Biochemist: Which surface of the target does this minibinder cover? The target is a Halobacterial output domain-containing protein from Actinomycetota, and the binder has 75 residues.

Target: MYELTWRYGDEHVTVPLRDLTPDGLLDAAANADMDYSIFSDLFLVRLLYSLTYQVLTHGRAEVSVDGVGELVVRRAA

Starting binder: MNIEEKFKEATKEAYDRVQKLDPGEVETSMKAILTYKNGKIVFKWEIRVESEKGKYALEYIDLDDEDFEDLKKKV

Predicted structure:
Amino acid sequence: MYELTWRYGDEHVTVPLRDLTPDGLLDAAANADMDYSIFSDLFLVRLLYSLTYQVLTHGRAEVSVDGVGELVVRRAA
Amino acid sequence: MNIEEKFKEATKEAYDRVQKLDPGEVETSMKAILTYKNGKIVFKWEIRVESEKGKYALEYIDLDDEDFEDLKKKV
């Protein structure tokens, strides 16, 4: 079980992220009311590989996505 | 050069720069930066090395298609 925090401008929202899968990420994005319309299949897959690798190696992921904001993934407390 | 070698090289370069400023123990972290440019995904890793006193250095890795194939094998 993970948490996804989306930060854009001065705002942020944290939602549950049930797993590190494409559907899990899209569900979290929808729950965060994030505009994920720019997430092509390739973009989504590459984003997910990066998030997963960072979580596996450092226990936390941070990704800055131009036009979307920042995504932080960590294990739920 | 594969993604693990790129990561090790970038981390060493950042480490060496921090050690010149503040020798000692360090913390290493990473952040991905994704942009959409000219119909193409541009993807970088930002490696950060930081000393106990807060001195830090950044190094960047530009990931290409082969790097993502490597990454796929590791996740």
């Amino acid at each position: 079980m993970y948490e996804l925090t989306w930060r854009y401008g001065d705002e942020h929202v944290t939602v549950p992220l049930r797993d590190l899968t494409p559907d899990g990420l899209l569900d979290a994005a929808a729950n965060a009311d994030m505009d994920y319309s720019i997430f092509s299949d390739l973009f989504l897959v590459r984003l997910l590989y990066s998030l997963t690798y960072q979580v596996l190696t450092h226990g936390r992921a941070e990704v800055s996505v131009d036009g979307v904001g920042e995504l932080v993934v960590r294990r739920a407390a | 050069m594969n993604i693990e070698e790129k990561f090790k090289e970038a981390t060493k370069e950042a480490y060496d720069r921090v050690q010149k400023l503040d020798p000692g123990e360090v913390e290493t972290s990473m952040k991905a930066i994704l942009t959409y440019k000219n119909g193409k995904i541009v993807f970088k890793w930002e490696i950060r090395v930081e000393s106990e006193k807060g001195k830090y250095a950044l190094e960047y890795i530009d990931l290409d298609d082969e790097d993502f194939e490597d990454l796929k094998k590791k996740v």

Structural biologist: It covers a helix rich in aromatic residues and a neighboring strand, which pairs with the binder's first strand. All structures and outcomes here are computed, with no measured affinity behind them. Each trial is compared with the template, the best design so far.

Biochemist: What does A32L do on that first strand?

Structural biologist: It scores above the start and becomes the template. Leu32 keeps alanine's backbone hydrogen bonds to target Glu62 and Ser64 and its contact with Val63, and also reaches Ser50. The longer side chain probably fills space between the target's strand and helix.

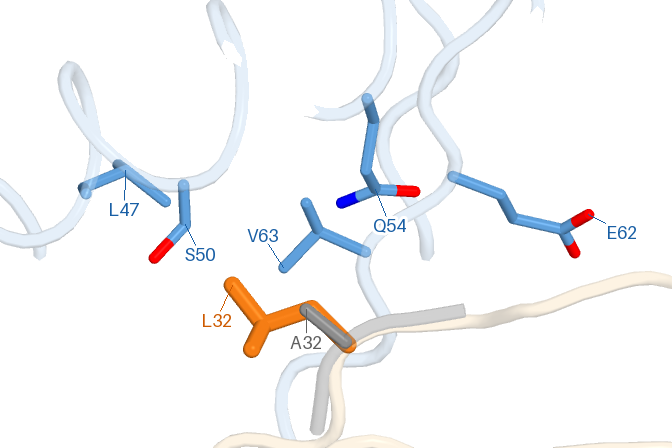
A32L, with the old side chain gray, the new one orange, and target residues including Ser50 and Val63 blue. In every panel, a dashed line is a polar contact in that particular model; the text follows the consensus of the predictions, so the two can differ.

Biochemist: And V75M, at the binder's C-terminus?

Structural biologist: It comes out behind in the prediction. Val75 rests against target Tyr49, Thr52 and Tyr53, whereas methionine loses Tyr53. A compact, branched side chain may fit this patch better.

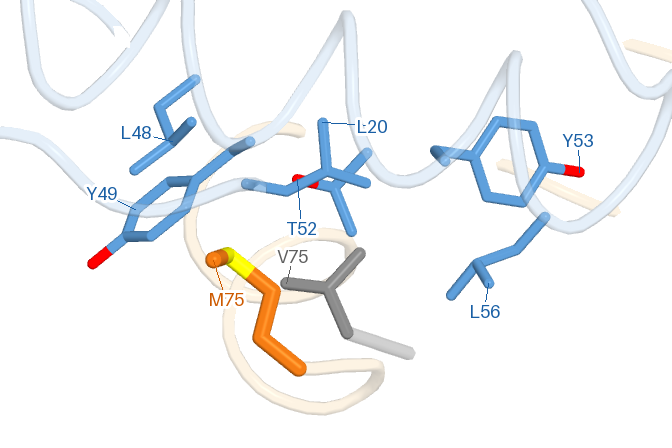
V75M beside target Tyr49, Thr52 and Tyr53.

Biochemist: What about a ring there, with V75Y?

Structural biologist: That scores far below the template. The binder cannot be placed reliably, so crowding at valine's site is only a possible explanation.

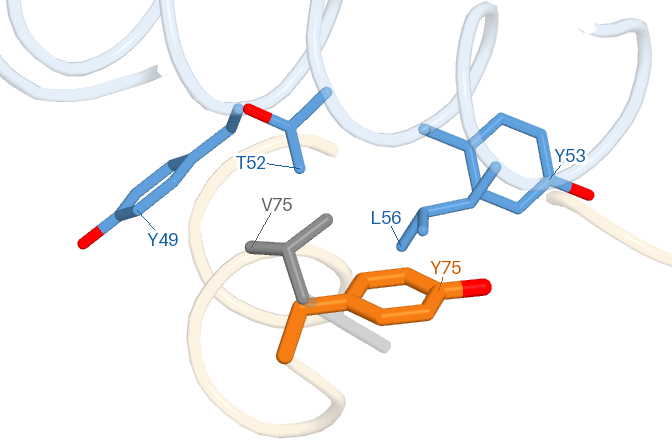
V75Y laid onto the template's pose, near target Tyr49, Thr52 and Tyr53.

Biochemist: Back on the first strand, how does L34V fare?

Structural biologist: It is a far better predicted binder and is carried forward. Valine gives up target Val63 but retains Phe43, Val65 and the backbone bonds to Ser64 and Asp66. Elsewhere, hydrogen bonds appear from binder Met30 to target Gln54 and from binder Trp45 to target Ser50, and binder Lys31 gains a salt bridge to target Glu62. Valine favors strands and may seat the whole sheet better.

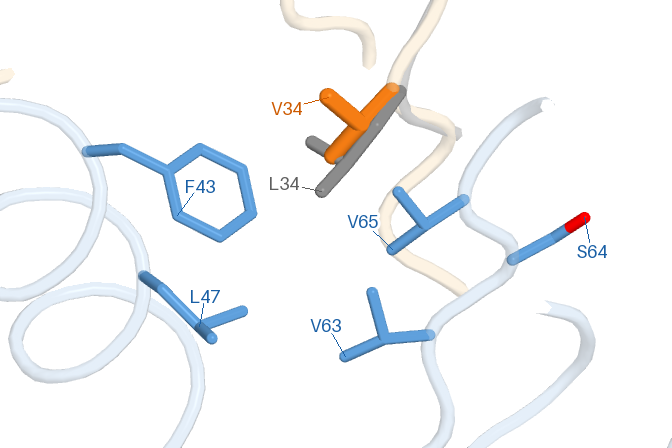
L34V among target Phe43, Val63 and Val65.

Biochemist: What happens with F68Y+K74Y in the second helix?

Structural biologist: The pair is predicted to be strongly deleterious. Tyr68 adds target Tyr49 to its Arg46 contact, and Tyr74 adds target Leu56 to Tyr53. However, binder Met30 loses its hydrogen bond and Val75 leaves target Tyr53. The additions may displace more useful contacts, though this trial cannot separate the mutations.

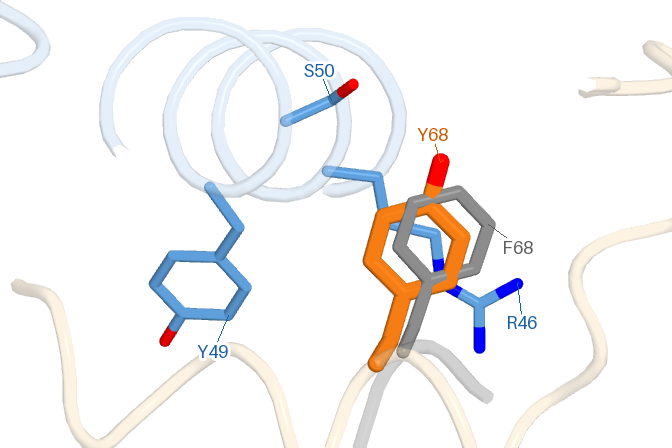
F68Y with target Arg46, Tyr49 and Ser50.

Biochemist: How does V34Y compare?

Structural biologist: It is predicted to bind far more weakly. No dependable complex emerges, but tyrosine is plausibly too large for the space valine occupies against target Phe43 and Val65.

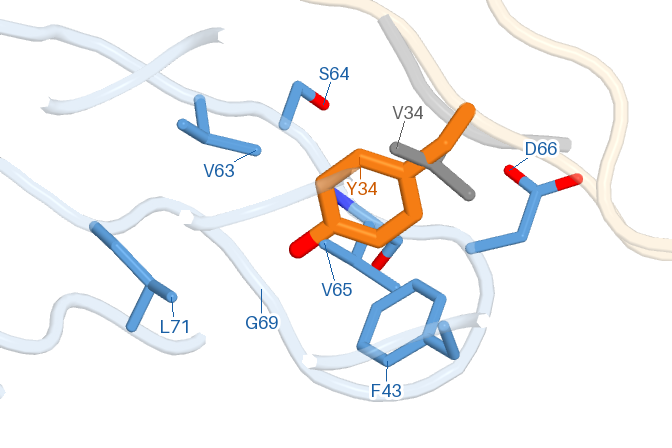
V34Y superimposed on the template's pose, by target Phe43 and Val65.

Biochemist: And V34L+K72I?

Structural biologist: It falls far behind in the prediction, with the binder's placement uncertain. Restoring leucine undoes a large gain, which might be explanation enough. The effect of replacing Lys72, which lies against target Tyr49, is not isolated.

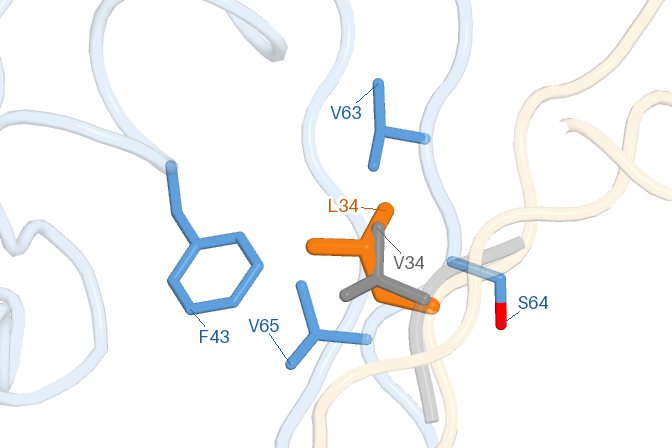
V34L near target Phe43, Val63 and Val65.

Biochemist: What does a charge at the terminus do, with V75E?

Structural biologist: It makes a poorer predicted binder. Glutamate keeps target Tyr49 but loses Thr52 and Tyr53, and binder Met30 loses its hydrogen bond. A carboxylate seems ill suited to this largely aromatic patch.

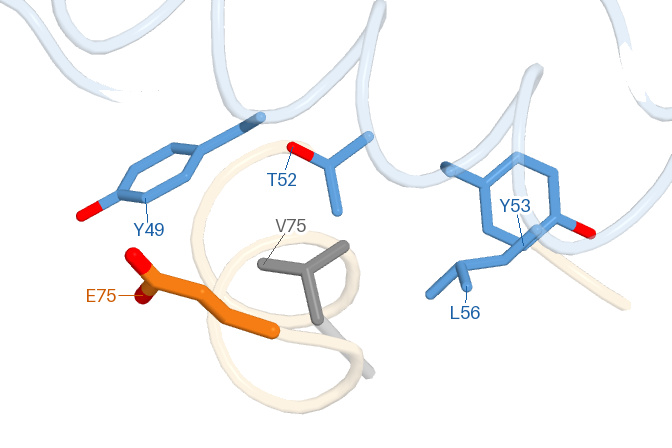
V75E facing target Tyr49, Thr52 and Tyr53.

Biochemist: What about F43W+D64T?

Structural biologist: This comes out ahead in the prediction, and both mutations join the template. On the second strand, binder Phe43 touches the target's own Phe43 and Arg46; tryptophan's larger ring also reaches Leu47. Binder Tyr36 gains a backbone hydrogen bond to target Asp66, although the salt bridge to target Glu62 goes. Binder position 64, in a loop, makes no lasting contact either way. Tryptophan is the likelier contributor, but neither mutation is tested alone.

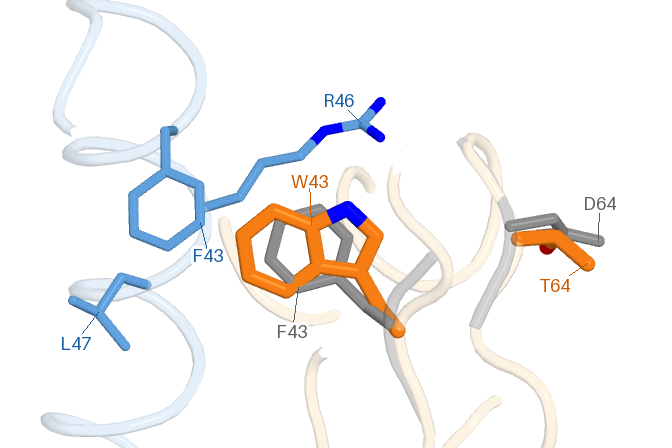
F43W+D64T, with target Phe43, Arg46 and Leu47.

Biochemist: And the conservative K72R?

Structural biologist: It is predicted to be neutral, so lysine stays. Both long, positive side chains lie against target Tyr49. Binder Lys31 regains its salt bridge to target Glu62 without evident benefit.

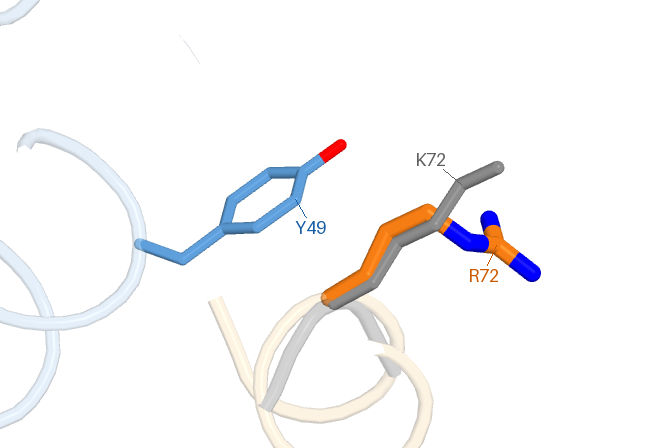
K72R alongside target Tyr49.

Biochemist: What does removing a hydroxyl with Y36F do?

Structural biologist: It scores level with the template and is not kept. This first-strand residue still touches target Asp66, losing the backbone hydrogen bond to it while picking up Ile38. The changes may offset each other.

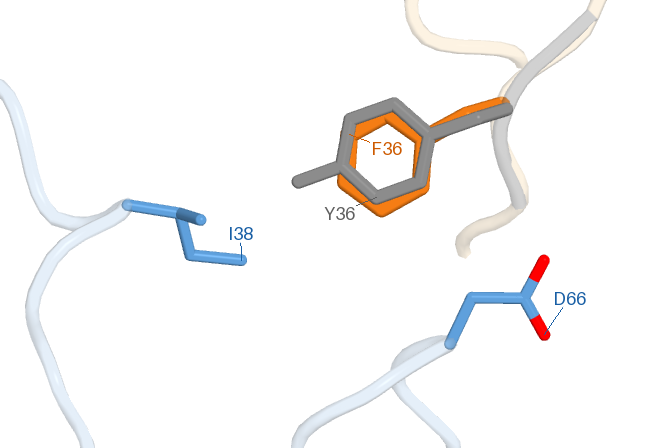
Y36F with target Ile38 and Asp66.

Biochemist: How about K72F+V75W?

Structural biologist: Together they score far below the template. Both positions keep their target partners, while binder Phe7 loses target His58 and binder Lys74 loses target Tyr53. The bulky rings may shift the binder, but the contacts explain little of so large a drop.

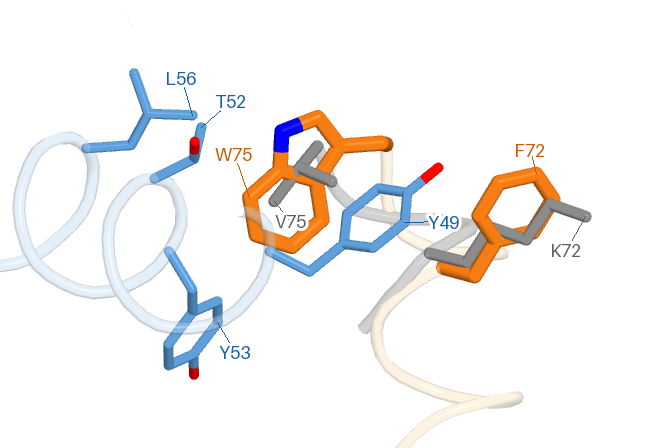
K72F+V75W beside target Tyr49, Thr52 and Tyr53.

Biochemist: What happens on the paired strand with K31E+L32G?

Structural biologist: Predicted binding is far weaker, and no trustworthy arrangement results. In the template, Lys31 forms a salt bridge with target Glu70, and Leu32 contacts target Ser50 and Val63. Glutamate could repel Glu70, while glycine removes packing and could loosen the strand. Either or both may be responsible.

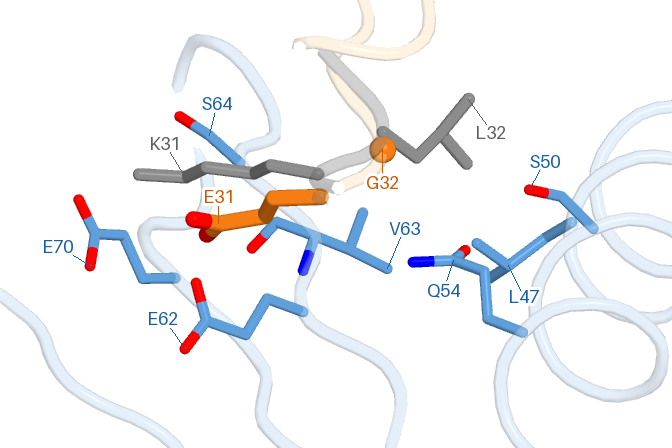
K31E+L32G laid onto the template's pose, with target Ser50, Glu62, Val63 and Glu70.

Biochemist: And K31R+L58F?

Structural biologist: The prediction is essentially unchanged, and the template stands. Arginine drops a contact with target Ser64 but preserves the Glu70 salt bridge, suggesting that either positive residue serves. Binder position 58, on the third strand, has no steady target partner before or after.

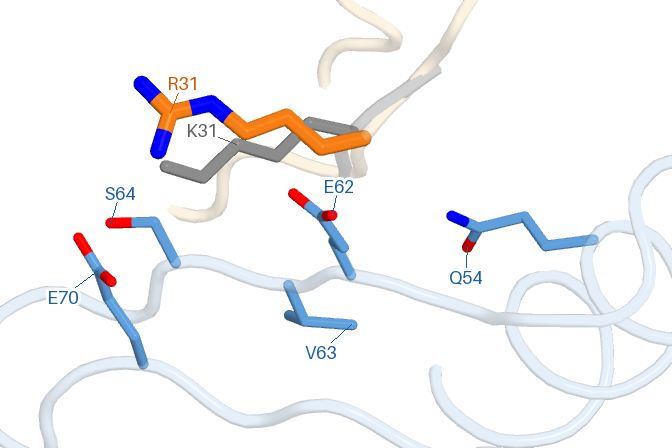
K31R near target Glu62, Ser64 and Glu70.

Biochemist: What does F68Y do by itself?

Structural biologist: It is predicted to be deleterious. The ring keeps target Arg46 and adds Tyr49, so the contacts offer no clear cause; partly burying a hydroxyl may be costly. The larger drop with F68Y+K74Y hints that K74Y also hurts, although the templates differ.

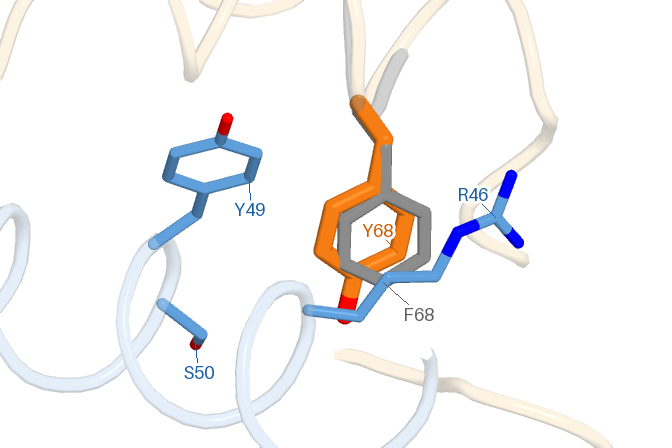
F68Y beside target Arg46, Tyr49 and Ser50.

Biochemist: Further along that helix, what about L71K?

Structural biologist: It is a far poorer predicted binder. Leu71 sits against target Tyr53, whereas lysine meets Tyr49 instead, and binder Tyr36 and Trp45 lose their hydrogen bonds to the target. A charge at this hydrophobic position probably disturbs the wider interface.

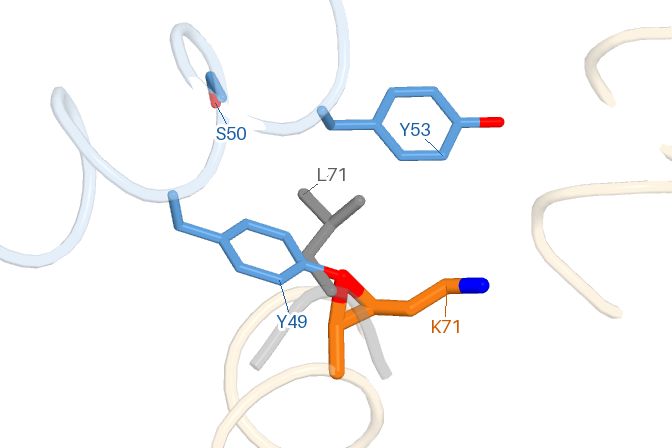
L71K with target Tyr49, Ser50 and Tyr53.

Biochemist: How does F7V, in the first helix, turn out?

Structural biologist: It is predicted to bind more tightly and becomes the template. Phe7 leans on target His58, while valine only grazes target Tyr53, and binder Lys74 loses its contact with that tyrosine. These contacts do not explain the gain, though a smaller residue might let its neighbors settle.

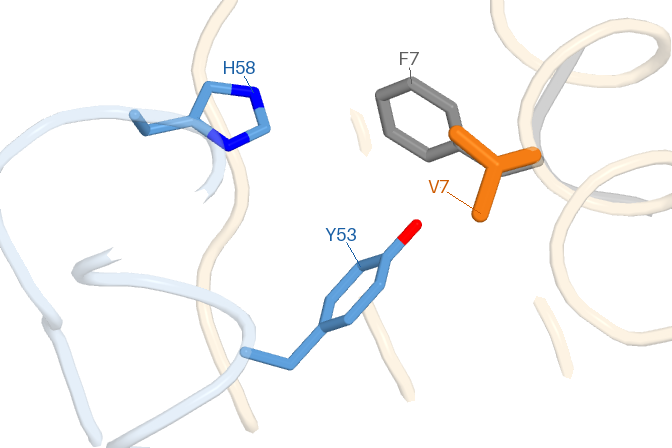
F7V near target Tyr53 and His58.

Biochemist: What comes of Y36T+F68Q?

Structural biologist: The pair scores far below the template, and the binder's position is unresolved. In the template, Tyr36 touches target Asp66 and Phe68 lies against target Arg46. Swapping both rings for smaller polar side chains may remove useful packing, but their separate effects are unknown.

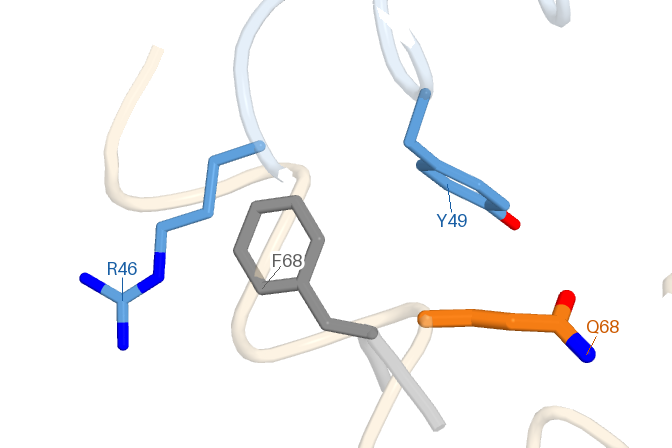
F68Q with target Arg46 and Tyr49.

Biochemist: And E4Q, in the first helix?

Structural biologist: It scores about the same, so glutamate remains. Either residue only brushes target Tyr53, which suggests that charge matters little at this edge.

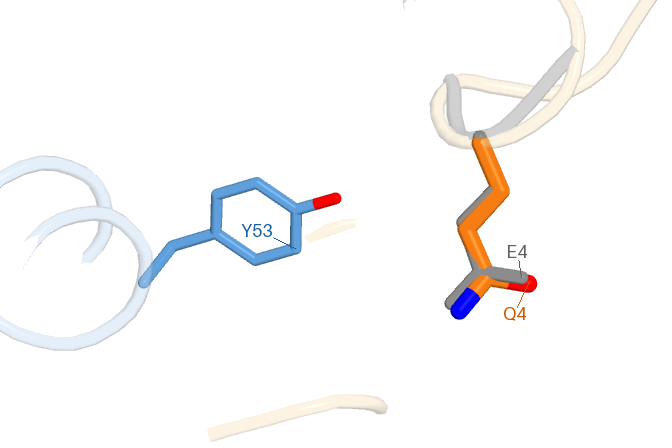
E4Q next to target Tyr53.

Biochemist: Which design is best overall?

Structural biologist: The one carrying F7V+A32L+L34V+F43W+D64T, which scores far above the start and has a confidently predicted interface.

Final binder: MNIEEKVKEATKEAYDRVQKLDPGEVETSMKLIVTYKNGKIVWKWEIRVESEKGKYALEYIDLTDEDFEDLKKKV

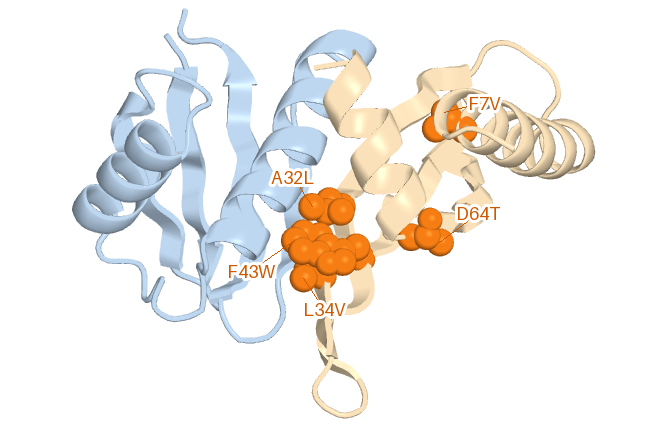
The final complex, with the target pale blue, the binder pale orange, and side chains that differ from the start as orange spheres.

Biochemist: So what does this target want from a binder?

Structural biologist: The predictions favor a strand whose backbone pairs with target Glu62, Ser64 and Asp66. Along it, they favor a positive residue at binder position 31 facing target Glu70, leucine at 32 and compact valine at 34. Against the target helix, the best design places Trp43, adopted together with Thr64, and Trp45, while its Asp65 forms a salt bridge with target Arg46; positions 45 and 65 are never varied. Hydrophobic binder residues Phe68, Leu71 and Val75 are favored along the target's stretch from Arg46 to Tyr53, and valine is preferred to phenylalanine at binder position 7.

The predictions disfavor tyrosine at binder positions 34 and 68, lysine at 71, and long, bulky or acidic residues at 75. Fit appears to matter more than simply touching more of the target.